# Design review: a minibinder for a mycobacterial chagasin-domain protein

The surface covered by this binder was a patch of loops, a short helical turn and neighboring strand residues on the proteinase inhibitor I42 chagasin domain-containing protein from Mycobacteriaceae. The 63-residue binder met it mainly with its β-strands. All structures and binding outcomes here were computed, and none was measured.

Target sequence: MNRRMLIAVIATALVLPGCSHTGPPPRQTVTVAVSYDDLLTHKTVTRQASLRVGDALTVSLGANPSTGYQWDSQAQISNGAVLTQTGHRTVAPDDGRPGASGSQEWTFEAMAPGTAAITTSYGQPWPGGQKQAWTFTAQVTVG

Starting binder sequence: IEFLHITEEDGTYYVIFELDDGKTYSAVLNEEGIYLFKLEEPGSFVEVDLPEEIAEKVREKLQ

The patch centered on the target's P65–Y69 stretch, flanked by P98 and G99, P125 and W126, and T90. Each variant was built on and compared with the incumbent, the best design up to that point.

## Y14K+V28L

The binder's Y14, on strand 2, lay against target P65 and S66, while V28, on strand 3, touched target S66 and P98. Substituting both gave a variant that scored far below the starting design. L28 kept valine's partners, but K14 held only P65, and binder E9 and F37 lost touch with target T90 and P98, respectively. Lysine may have been a poor substitute for a flat ring against proline, though the bulkier leucine could also have been responsible.

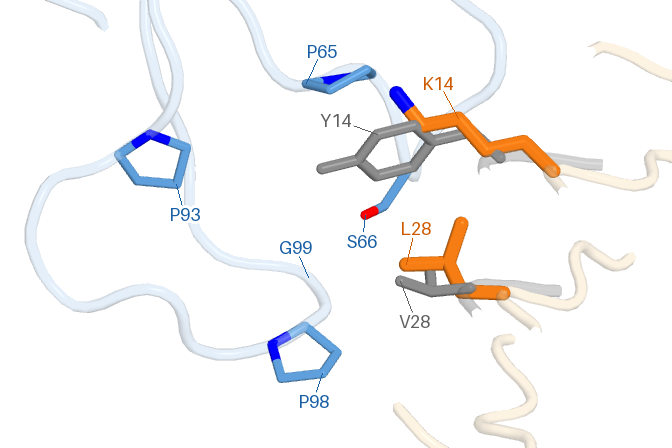
Y14K+V28L near target P65, S66 and P98, with old side chains in gray, new ones in orange and target residues in blue. Dashes in these pictures mark polar contacts in a single prediction; only those that persist from model to model count as bonds in the text.

## E9D

On strand 1, binder E9 rested against target T90. Shortening it to aspartate left predicted binding about the same. D9 formed a hydrogen bond to T90, which apparently just compensated for the packing it replaced.

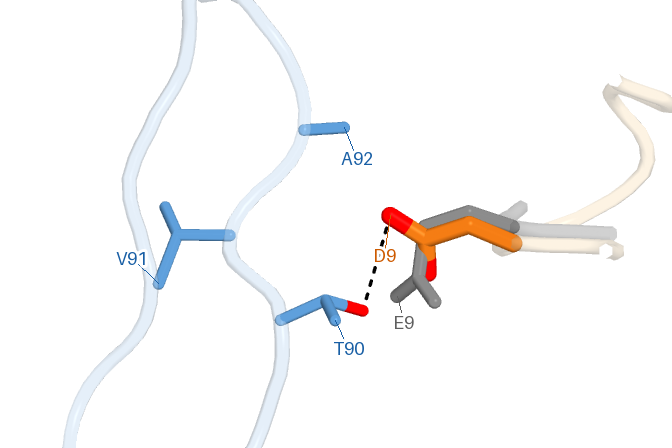
E9D beside target T90, V91 and A92.

## L39H

Binder L39, on strand 4, packed against target T67. With histidine there, the design was predicted to bind worse. H39 still touched T67 and added a hydrogen bond to its backbone. Elsewhere, binder F45 gained target N64 and S66, while binder P42 lost target W134. The new bond may not have repaid the cost of taking a polar ring out of water.

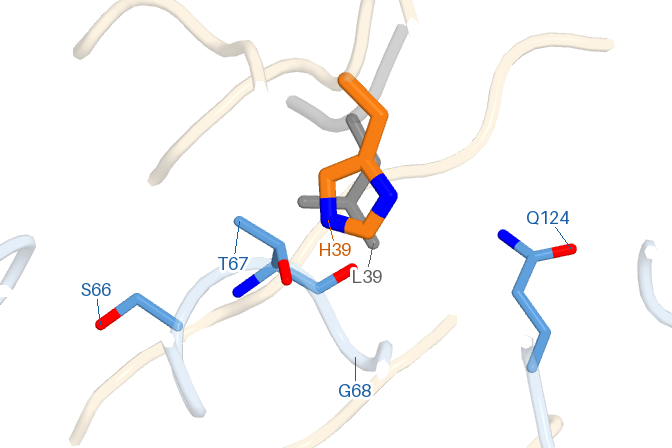
L39H near target S66, T67 and G68.

## E9Q+E31D

This variant paired a substitution at binder E9, the neighbor of target T90, with one at E31, a loop residue without steady target contact. It scored above the starting design and became the incumbent. Q9 made a hydrogen bond to the backbone of T90 and packed on both T90 and A92, while D31 still made no steady contact. Glutamine has glutamate's reach, no charge and a hydrogen-bond donor, which made it the likelier contributor, although neither substitution was tested alone.

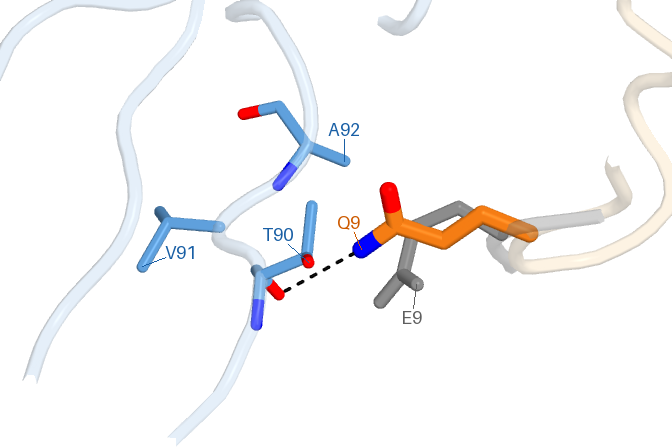
The E9Q substitution beside target T90, V91 and A92.

## F45G

The ring of binder F45, on strand 5, touched target T67 and G99. Removing it made little difference to predicted binding. G45 had no steady contact, and binder G43 gained a backbone hydrogen bond to target Y36. Binder Q9 lost its hydrogen bond and its contact with A92, and binder P42 lost W134. The ring seemed to have offered little net benefit.

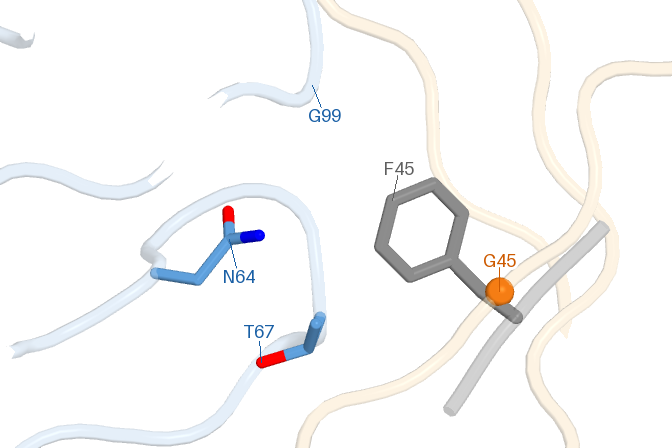
F45G near target N64, T67 and G99.

## E41D

Binder E41, on strand 4, only grazed target Y69. The aspartate variant scored level with the incumbent. D41 remained just as peripheral, while binder P42 gained a backbone hydrogen bond to target Y36 and exchanged target A133 for Y122. The loop seemed able to settle in comparably good ways.

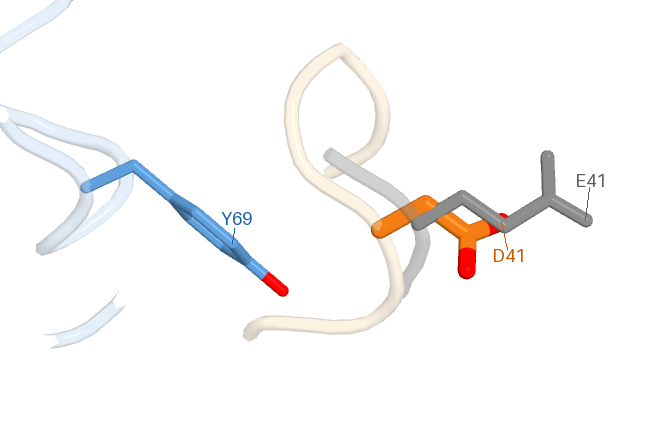
E41D beside target Y69.

## F37L

Binder F37, also on strand 4, covered target P98 and G99. Leucine was predicted to bind about as well. L37 merely brushed target S66 and G99, binder Q9 lost T90 and binder V28 lost S66, while binder G43 gained its backbone hydrogen bond to target Y36. The contacts did not readily explain why these losses cost so little.

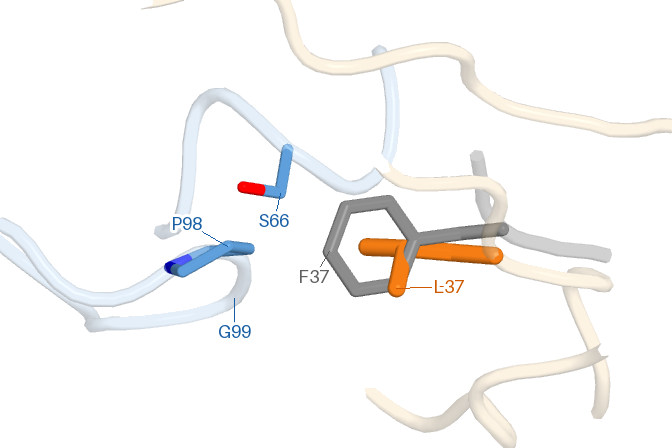
F37L near target S66, P98 and G99.

## H5F

On strand 1, binder H5 sat against target P125 and W126. Changing it to phenylalanine produced no clear change in predicted binding. F5 kept both partners and reached target Q70, and binder P42 picked up target Y122. Either ring could plausibly cover the proline and tryptophan, with no need for histidine's polar atoms.

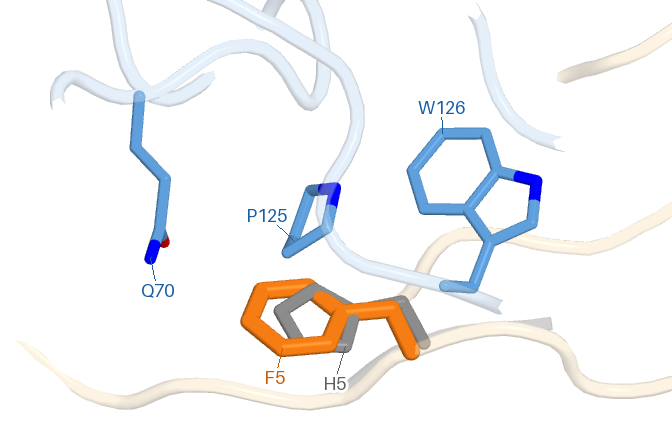
H5F beside target Q70, P125 and W126.

## H5Y+E56R

Here binder H5, next to target P125 and W126, changed together with E56, a helix residue with no steady target contact. The pair scored about even with the incumbent. Y5 preserved the packing and hydrogen-bonded to target Q70, R56 made no steady contact, and binder Q9 lost its bond to the T90 backbone. An exposed bond to Q70 may have been worth little, or the other changes may have offset it.

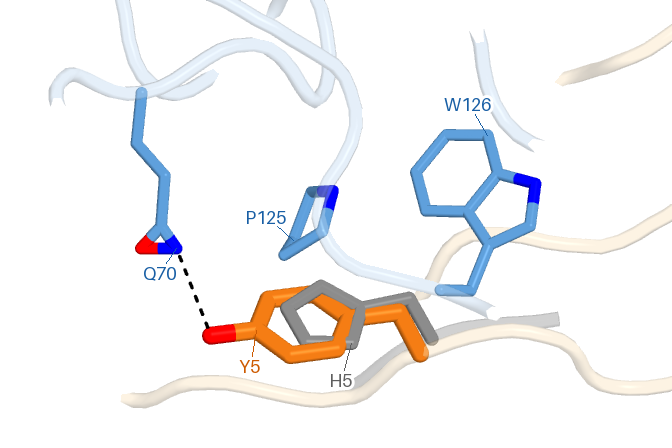
The H5Y substitution beside target Q70, P125 and W126.

## L4V

Binder L4 leaned on target W126 from strand 1. The valine variant scored below the incumbent. V4 still touched W126, so the loss was not one of partners. Its shorter side chain probably covered the indole ring less fully.

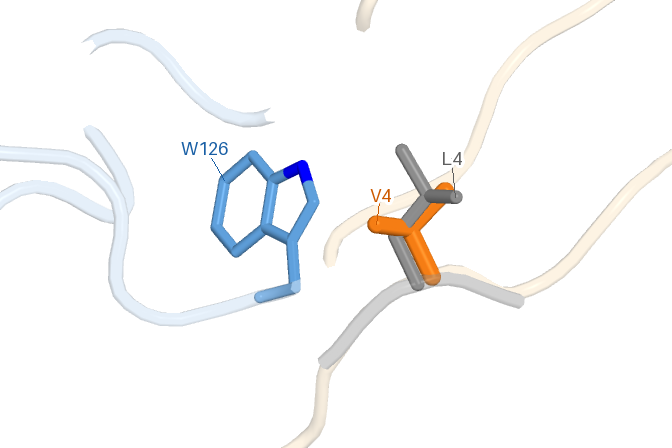
L4V against target W126.

## Y14E+G43Q

Binder Y14 packed on target P65 and S66, and the loop residue G43 lightly touched target Y36, L40, T67 and W134. Replacing both was predicted to make binding far worse. E14 kept only P65 and Q43 packed on L40, while binder Q9 and P42 lost target A92 and A133, respectively. As with lysine, a charged residue at position 14 gave up S66, suggesting that the ring mattered. Adding a side chain at the glycine could also have strained the loop.

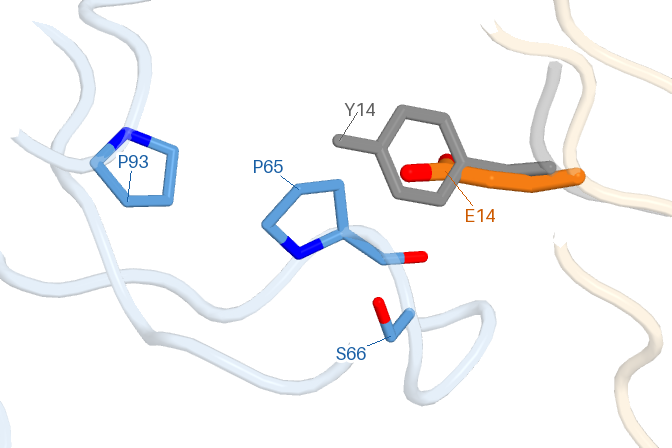
The Y14E substitution near target P65, S66 and P93.

## I16P

From strand 2, binder I16 contacted target G68 and W126. With proline in its place, the design fell far below the incumbent. P16 retained W126 but lost G68, and binder Q9 lost target A92. Proline lacks the backbone NH used in strand pairing, so it probably disturbed the sheet as well as shrinking the contact.

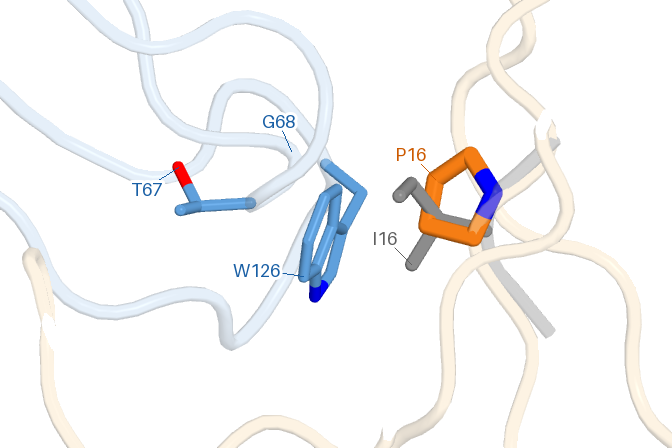
I16P near target T67, G68 and W126.

## H5G

This substitution stripped binder H5 of the ring that lay on target P125 and W126. The variant was predicted to bind far worse. G5 made no steady target contact. Since phenylalanine and tyrosine had been tolerated, the likely need was for a ring covering this surface, although glycine may also have loosened the strand.

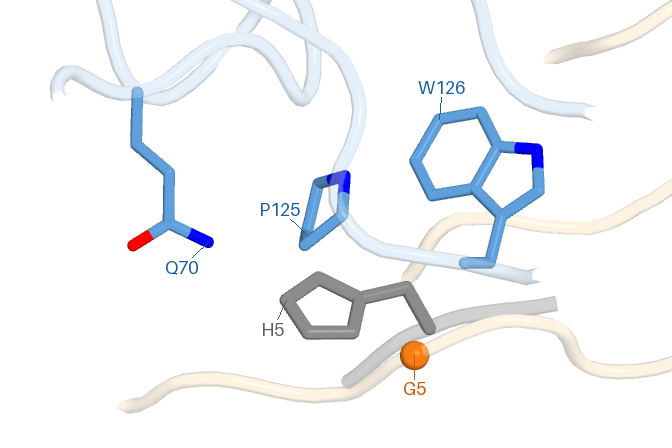
H5G beside target Q70, P125 and W126.

## F45L

Binder F45, in contact with target T67 and G99, was changed to leucine. This variant scored above the incumbent and replaced it. L45 kept both partners and added target S66. Given that glycine had matched phenylalanine, a compact, branched side chain probably fitted this spot in a way the rigid ring could not.

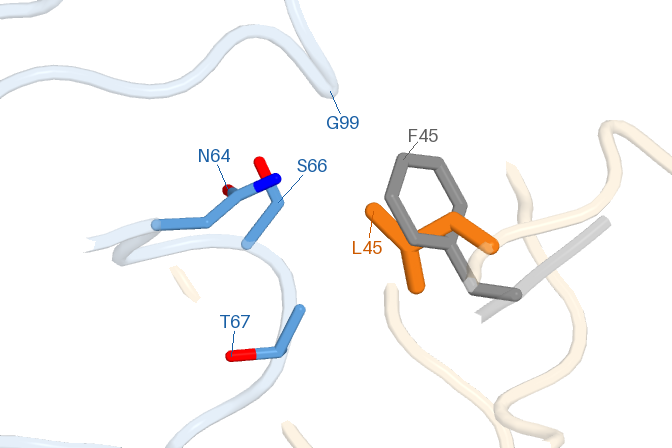
F45L near target N64, S66, T67 and G99.

## E32D

Binder E32 occupied a loop and had no steady target contact. Predicted binding was essentially unchanged with aspartate. D32 also stayed clear of the target, as expected for a conservative change outside the interface, and an added hydrogen bond between binder Q9 and target T90 brought no evident benefit.

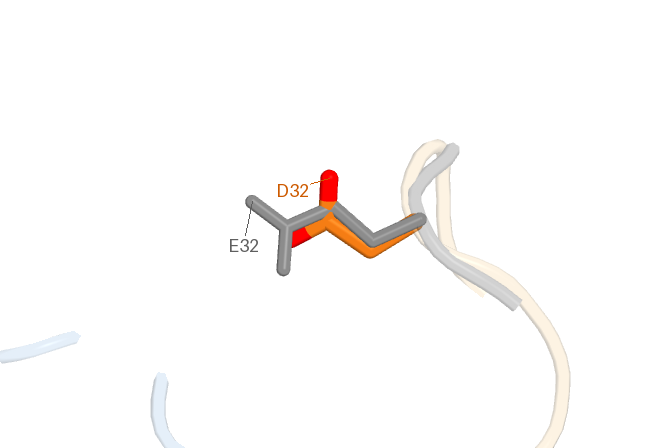
E32D, with no target residue close enough to be drawn.

## I54V

Binder I54, in the helix, made no steady contact with the target. Valine scored on a par with it. V54 was likewise out of contact, and the binder apparently tolerated one methyl group fewer.

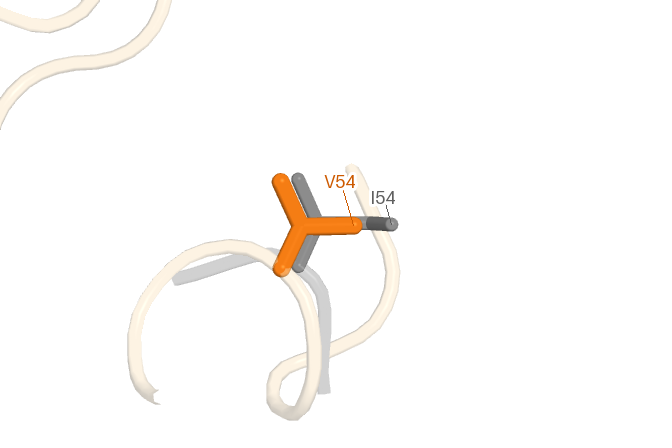
I54V, with no target residue near enough to appear.

## The resulting design

The best design overall carried E9Q+E31D+F45L. It scored far above the starting design, and its interface was predicted with confidence.

Final binder sequence: IEFLHITEQDGTYYVIFELDDGKTYSAVLNDEGIYLFKLEEPGSLVEVDLPEEIAEKVREKLQ

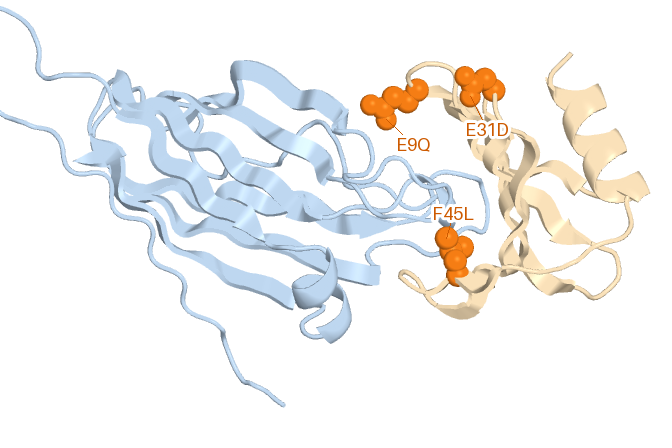
The final complex, with the target in pale blue, the binder in pale orange and the side chains changed by E9Q+E31D+F45L as orange spheres.

## What the target wanted from a binder

The predictions favored close coverage of target P125 and W126, with a ring at binder position 5, leucine over valine at 4 and isoleucine over proline at 16. Along the target's P65–T67 stretch, they favored leucine at binder positions 39 and 45 and tyrosine at 14, although the evidence for tyrosine came only from paired substitutions. Glutamine at binder position 9 was favored beside target T90 and A92, with the same caveat and a hydrogen bond that came and went.

Binder S26 hydrogen-bonded to the target's S66 backbone, Y35 touched target P98, and P42 packed on target Y69, A133 and W134, but none was varied. Binder V28 and G43, the latter ultimately bonded through its backbone to target Y36, were changed only in variants that scored far lower, so the predictions gave no reason to replace them. Binder positions 32, 37, 41 and 54 tolerated conservative changes.

The predictions argued against glycine or proline in the strands facing target W126, histidine at binder position 39 and, less certainly, charge at position 14. Overall, they favored well-fitted nonpolar and aromatic side chains, and an extra hydrogen bond alone was no reliable sign of improvement.